# Substitutions in a minibinder against a Knr4/Smi1-like protein

The target was a Knr4/Smi1-like domain-containing protein from Bacillota.

Target sequence: MLYKSVLEQLIAFFQKNPVAQGKPTTDDEVLNVEKSLNVKLDEDFKEFTMRFGGCVVRDAQIYGIHNSEFLGEDTIIDLNKEFSDYLKDGKSNLIIGTDGWGNPIYISPSKTVMIYNQDTDELLTLAANFSDYLEKILKKQI

Starting binder sequence: MKKRIYKKGFTRFSYAERFNRYMNKPLSKEMKIIFLKSLLRQLFRLLGRNPDDEEIQEEIYFFIEIVELAIEKLEKQ

Predicted starting complex, target first:
């Protein structure tokens, strides 16, 4: 479950900035994403995308199926297939967006939010989990 | 010049159309910057999709420059 304080801040942010929010995603659409990508969606991310779709939260992209026009036409399925070769080593990583240089940001099987630096071939931890990641974005800590 | 079709039929004109649409909306400075930063990230992804096509890369870098300049201009207001 998303942290209550994070959920409240997201609701307030999207009420003020509706163009940054996508549209809700159904349970059946979540199952289709899981089947298409052969992953189990993180529970915090699942709640986020079911409530809000794909969004821009301050400087962060959070892709889903039903995305804000700010994200363009690609879905989370398209995004993960584009980066599949980078993170293929048997790991069920979920790519949720990119940084300002196009480096993939993903949720690992251990729930950590990571970034892969394509120039240095390094993995860096951004947050302990998806709710923590959103909290850091909302607090401008990343 | 023949236009290069990006994955899902996306072209530089589609990026320019969105840029013009949202820059002409009555959005706050903060929301325009957020939009532009998101667009910038999408353009860098397109560079990754087209590693061997210098003509397409030059077009993408041209749009990146336009977006970066627009961000800079808004941040100075």

All structures and binding outcomes below are computer predictions, not measurements.

## Round 1: K8Y and R45Y

The K8Y/R45Y variant's predicted affinity decreased relative to the starting binder, which remained the template (the best design so far). In the binder's second helix, R45 had formed salt bridges with target D74 and E82 and a hydrogen bond to Y63. Y45 kept some packing but none of these bonds. A new hydrogen bond from binder loop residue Y8 to target E82 apparently did not compensate.

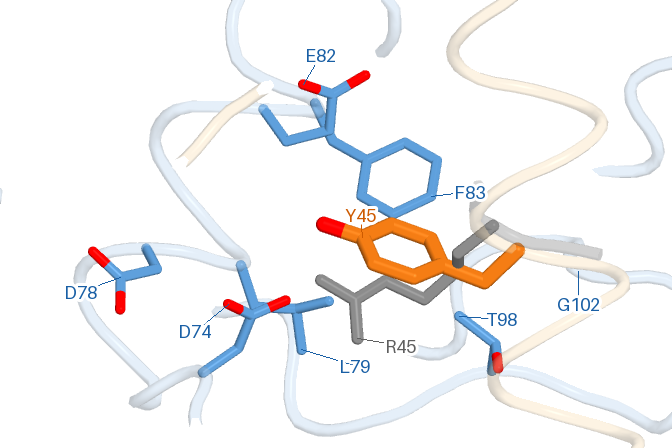
R45Y near target D74, E82 and F83, with the old side chain gray, the new one orange and target residues blue. Dashes in these pictures mark polar contacts in a single prediction; a bond that most other predictions lack is treated as absent in the text.

## Round 2: F35M and K37Q

F35M and K37Q, both in the second helix, likely made the binder much looser than the template. M35 still lay against target F70, but without an aromatic ring, and neutral Q37 could not keep the salt bridge to target D59. Either change could have been responsible.

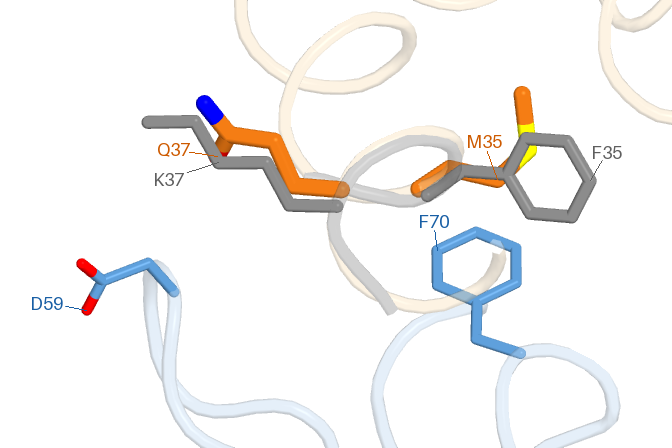
F35M and K37Q beside target F70 and D59.

## Round 3: E30D and F35Q

When E30D and F35Q were introduced, the predicted result was a large impairment. The variant could not be placed reliably on the target. Binder E30 had only grazed target R58, so putting a polar amide against hydrophobic target F70 was the more plausible cause.

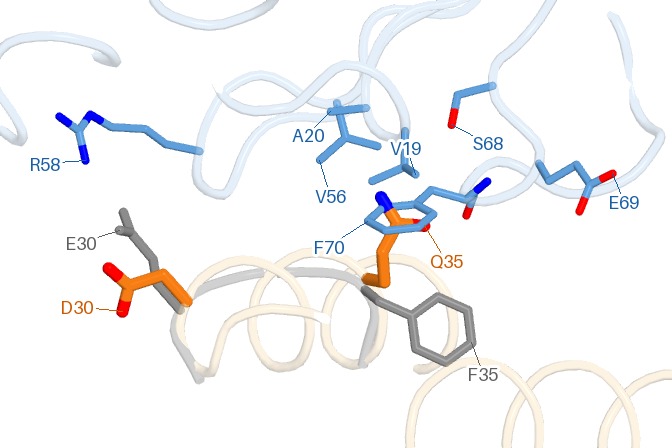
E30D and F35Q near target R58 and F70, with the variant overlaid on the template's pose.

## Round 4: R18I and R49G

In modelled binding, the R18I/R49G variant was impaired. R18, in the binder's first helix, had donated a hydrogen bond to the backbone of target E69, while R49 had paired with target D74 and E82. Neither replacement made a lasting contact, and glycine may also have weakened the second helix.

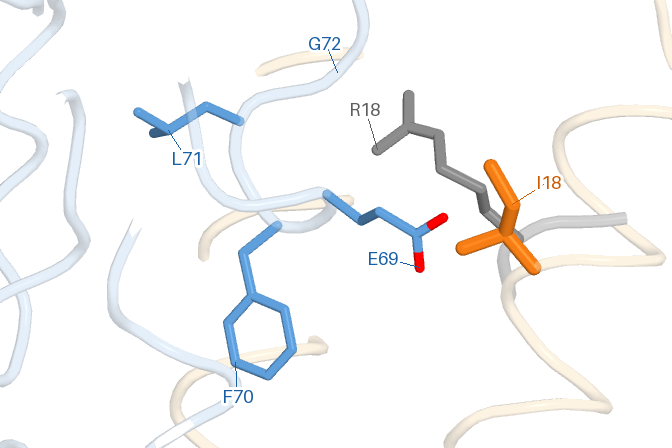
R18I near target E69, F70 and G72.

## Round 5: F35W and Q42V

The F35W/Q42V variant's computed affinity fell sharply. No dependable binding arrangement emerged. Binder Q42 had hydrogen-bonded to the backbone of target F70 and rested against L71. Valine cannot form that side-chain bond, and tryptophan may have been too bulky for the space F35 occupied beside target F70.

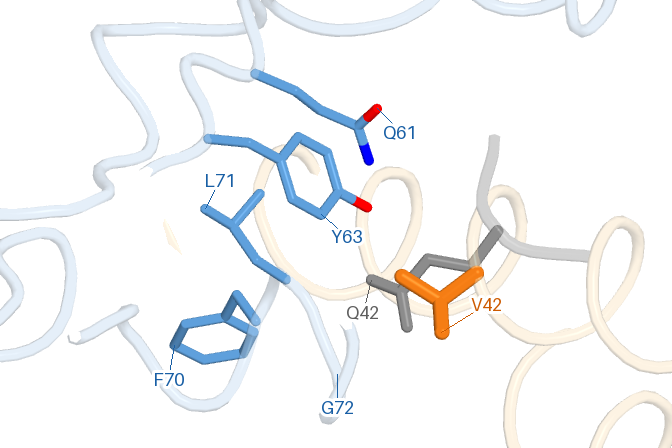
Q42V near target Y63, F70 and L71.

## Round 6: Y15K and R41A

Y15K and R41A together were predicted to make a tighter binder, and this variant became the template. Binder position 15 had no persistent target contact with either residue. R41, in the second helix, had hydrogen-bonded to the backbone of target D59 and lain across Q61, D99 and G100, whereas A41 touched only G100. Binder S38 gained packing against target Q61. A smaller side chain may have let the helix settle better, although neither substitution was tested alone.

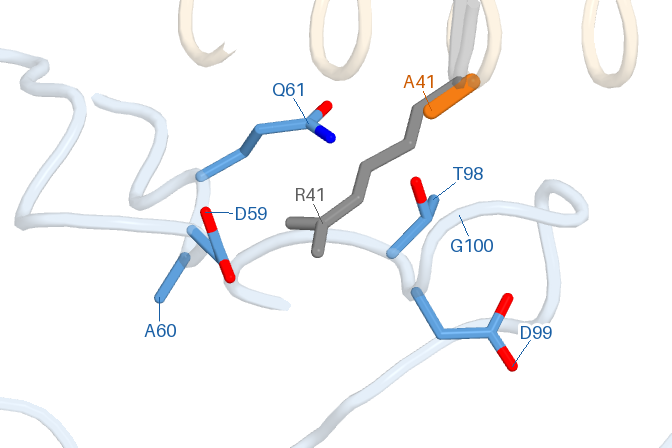
R41A near target D59, Q61, D99 and G100.

## Round 7: L27I and S38V

With L27I and S38V introduced, the prediction was essentially no change, and the template was kept. In the loop between the binder's first two helices, I27 sat more firmly on target F70. V38 gave up serine's hydrogen bond to the F70 backbone but added hydrophobic contact with target V56. Binder R18 and R21 lost contacts with target E69, while K25 gained a salt bridge to it. These exchanges appeared to balance.

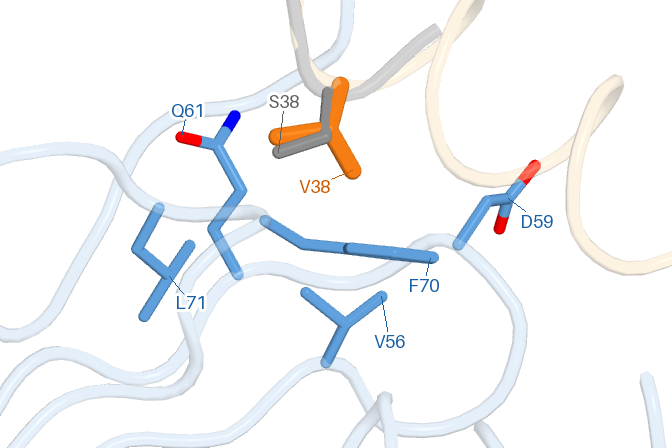
S38V near target V56, Q61 and F70.

## Round 8: K8E and L27I

In predicted binding, the K8E/L27I variant was about unchanged and was not retained. Binder position 8 stayed clear of the target with either charge, and I27, like leucine, only brushed target F70. Both positions seemed peripheral.

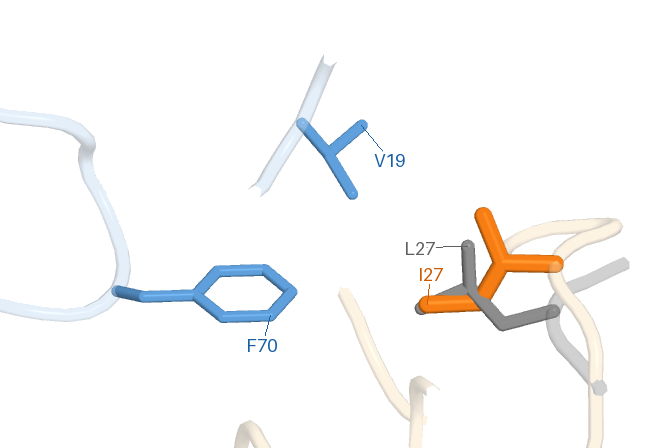
L27I near target V19 and F70.

## Round 9: K8A and R45K

The K8A/R45K variant's predicted affinity was maintained, so the template stood. Binder A8 made no steady contact. K45 lost arginine's bonds to target Y63 and E82 but kept the salt bridge to D74 and the packing against L79 and F83. A positive charge on a long aliphatic stem therefore seemed sufficient here.

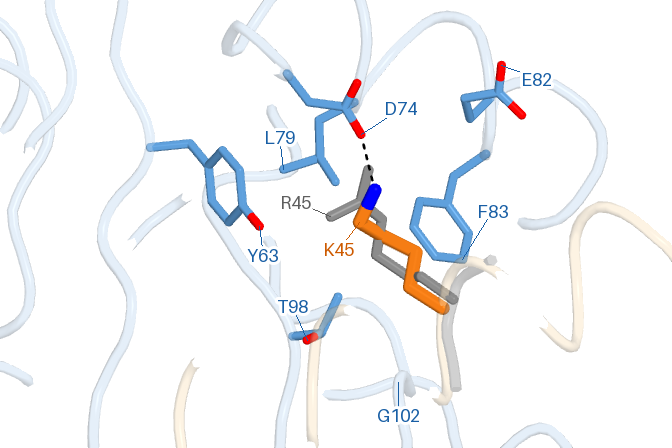
R45K near target D74, L79, E82 and F83.

## Round 10: R18H and M31W

R18H and M31W were expected to make the binder far looser. H18 kept the hydrogen bond to the backbone of target E69 but no longer packed against that residue. Early in the second helix, M31 had touched target N17 and F70; W31 additionally reached F13, V19 and A20 and hydrogen-bonded to N17. These added contacts did not explain the decline, though the rigid indole may have fitted less well than flexible methionine.

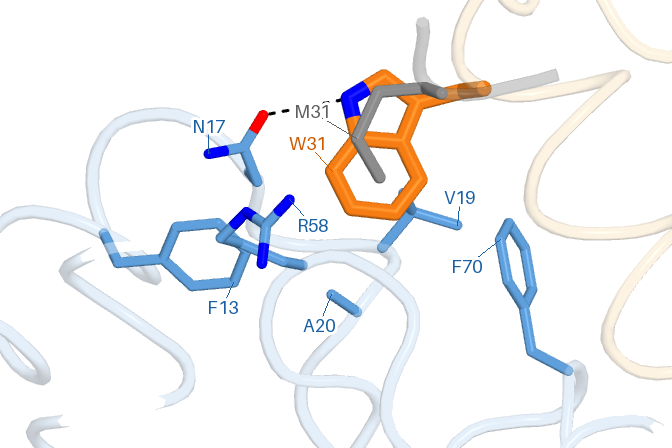
M31W near target F13, N17, V19 and F70.

## Round 11: Y22W and R45T

Introducing Y22W and R45T impaired predicted binding. In the first helix, W22 preserved tyrosine's contacts with target E69 and F70 and added V19. Short, uncharged T45 reached only target F83, losing both salt bridges and the hydrogen bond to Y63. Position 45 was thus the likelier source of the loss.

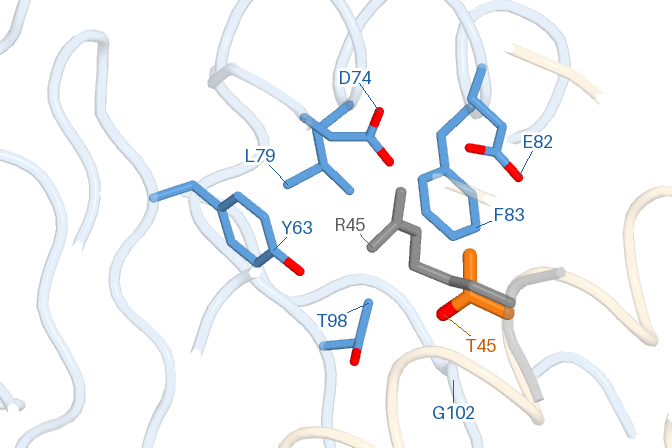
R45T near target Y63, D74, E82 and F83.

## Round 12: A41G and R49K

In modelled binding, the A41G/R49K variant was much like the template and did not replace it. G41 lay only lightly against the target surface around G100. K49 touched target E82 without arginine's salt bridges to D74 and E82. Position 41 apparently needed little side chain, and those bridges appeared dispensable, at least with a positive charge still present.

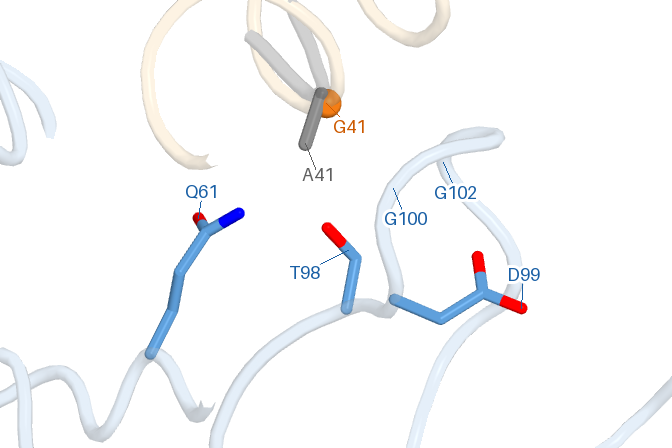
A41G near target Q61, D99 and G100.

## Round 13: F35W and R45L

The F35W/R45L variant's predicted affinity decreased greatly. W35 still contacted target F70, and L45 retained packing against target L79, F83 and T98 but lost every polar bond of arginine. This suggested that hydrophobic contact alone was inadequate at position 45, although F35W had also been present in the steep decline of round 5.

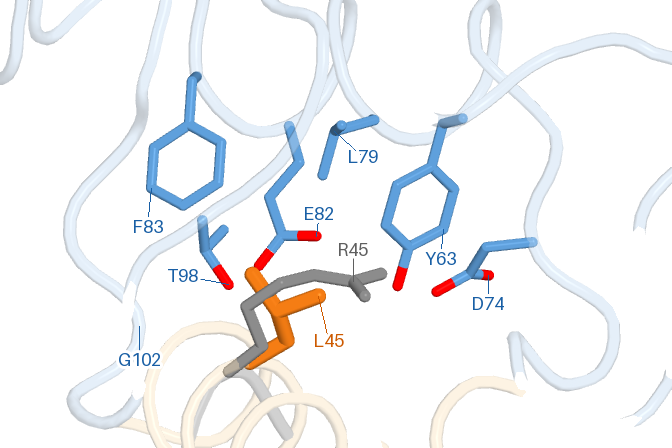
R45L near target D74, L79, F83 and T98.

## Round 14: R18I and M31F

R18I and M31F likely made the binder much looser. I18 touched target E69 but could not hydrogen-bond to its backbone. F31 lay against target K16 and N17 and lost methionine's contact with F70. As in round 10, an aromatic residue at position 31 may have fitted poorly, but position 18 had changed both times.

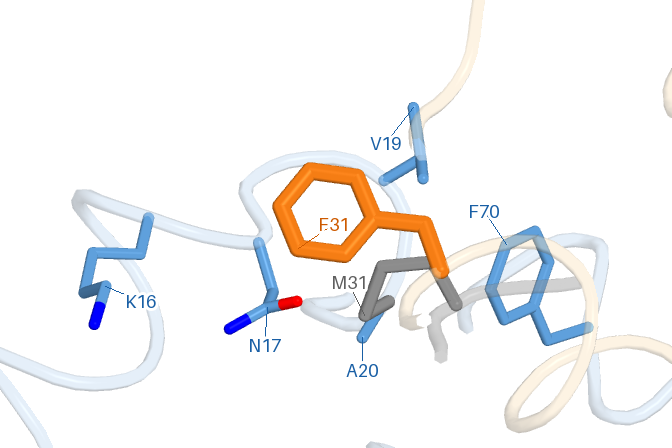
M31F near target K16, N17 and F70.

## Round 15: F35D and L40F

When F35D and L40F were introduced, the computed result was a severe impairment. The binder's position on the target became uncertain. Since binder L40 had made no regular target contact, the probable cause was the carboxylate placed against the ring of target F70, though an effect of F40 on the binder's fold could not be excluded.

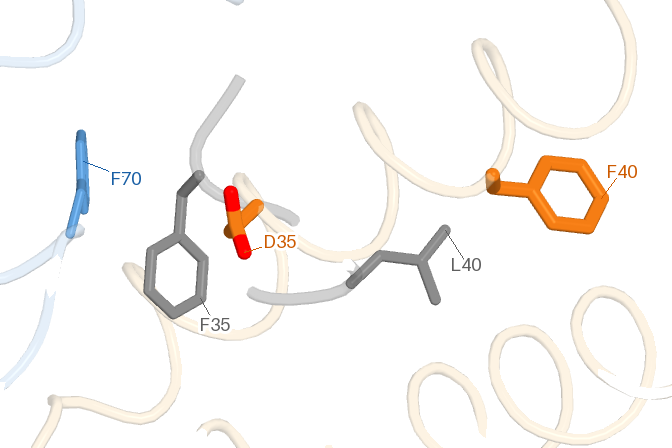
F35D and L40F, with target F70.

## Round 16: R18M and G48R

In predicted binding, the R18M/G48R variant was improved, and it became the template. M18 exchanged arginine's contacts with target E69 for packing against F70 and G72. Late in the second helix, where G48 had made no stable contact, R48 formed a salt bridge with target D119, hydrogen-bonded to the W101 backbone and lay against Q118. Arginine also favors a helix more than glycine does. Both substitutions made plausible contributions, which could not be separated.

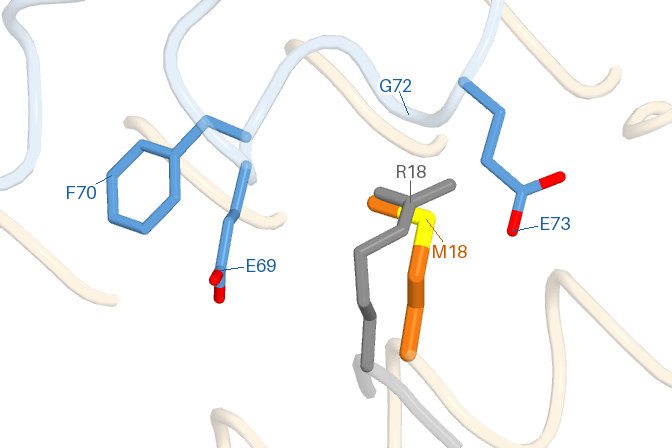
R18M near target E69, F70 and G72.

## Round 17: I34M and F35L

The I34M/F35L variant's computed affinity decreased. In the second helix, I34 had packed against target V56, R58 and F70; M34 kept R58 but traded the other two for F13 and N17. L35 still touched target F70, though with a smaller, non-aromatic surface. Both changes may have thinned the packing around that ring.

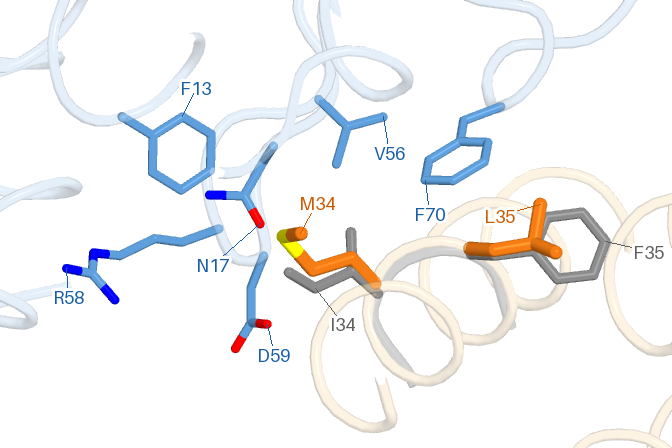
I34M and F35L near target F13, V56, R58 and F70.

## Round 18: M31L and S38H

M31L and S38H were predicted to make a looser binder. L31 kept contact with target N17 but not F70. H38 spread over target V56, D59, A60 and Q61 and hydrogen-bonded to Q61 and the R58 backbone, but lost serine's bond to the F70 backbone. Binder I34 also lost target V56, and K37 lost its salt bridge to D59, suggesting that histidine crowded its neighbors.

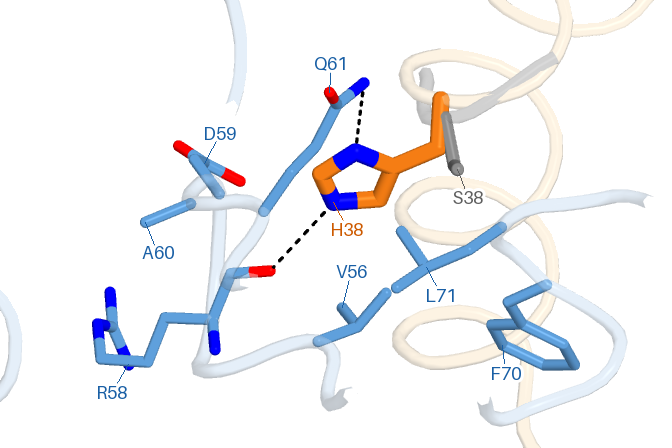
S38H near target V56, R58, D59 and Q61.

## Round 19: I34M and E72A

Introducing I34M and E72A left predicted binding about the same, and the template was kept. Binder position 72, in the third helix, stayed away from the target. M34 shifted toward target F13 and N17 just as in round 17, this time without evident cost, which pointed to F35L as the cause of that earlier decline.

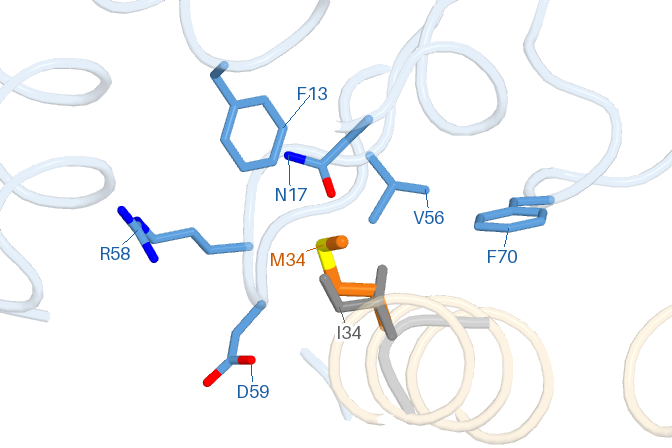
I34M near target F13, N17, R58 and F70.

## Final design

The best design was the round 16 variant, carrying Y15K, R18M, R41A and G48R. It was predicted to bind more tightly than the starting binder, with a confidently modelled interface.

Final binder sequence: MKKRIYKKGFTRFSKAEMFNRYMNKPLSKEMKIIFLKSLLAQLFRLLRRNPDDEEIQEEIYFFIEIVELAIEKLEKQ

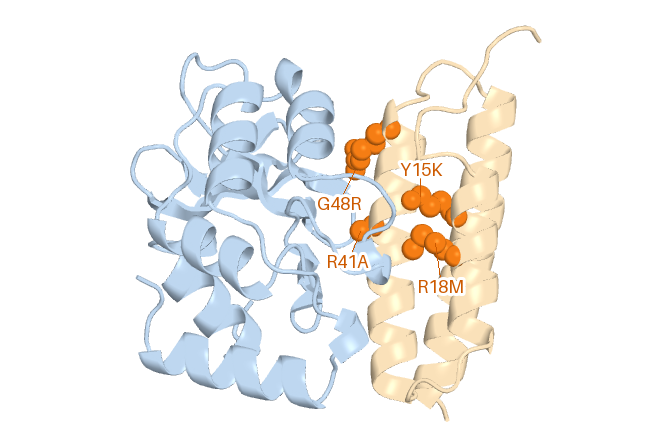
The final complex, with the target pale blue, the binder pale orange and the side chains that differ from the start as orange spheres.

## What the predictions favor

The predictions favored a close hydrophobic cluster around target F70, formed by binder M18, Y22, L27, M31, I34 and F35, with S38 and Q42 hydrogen-bonding to the F70 backbone. Phenylalanine was preferred at position 35: every variant that replaced it fared worse, even with leucine. Methionine was preferred at 31, where aromatic residues and leucine appeared only in poorer variants. Position 34 accepted isoleucine or methionine. At 18, methionine accompanied a gain, whereas isoleucine and histidine accompanied losses.

Along the second helix, small residues were favored facing target Q61 and G100: serine or valine at 38, and alanine or glycine at 41. Farther along, binder F44 rested on target W101, and the target's acidic residues favored long, positive side chains. These were arginine or lysine at 45 and 49, near D74 and E82, and arginine at 48, reaching D119.

The predictions argued against polar residues at 35, bulk at 31 or 38, and loss of charge at 45. Additional contacts alone did not ensure better predicted binding. Because substitutions were made in pairs, most of these single-position preferences remain inferences.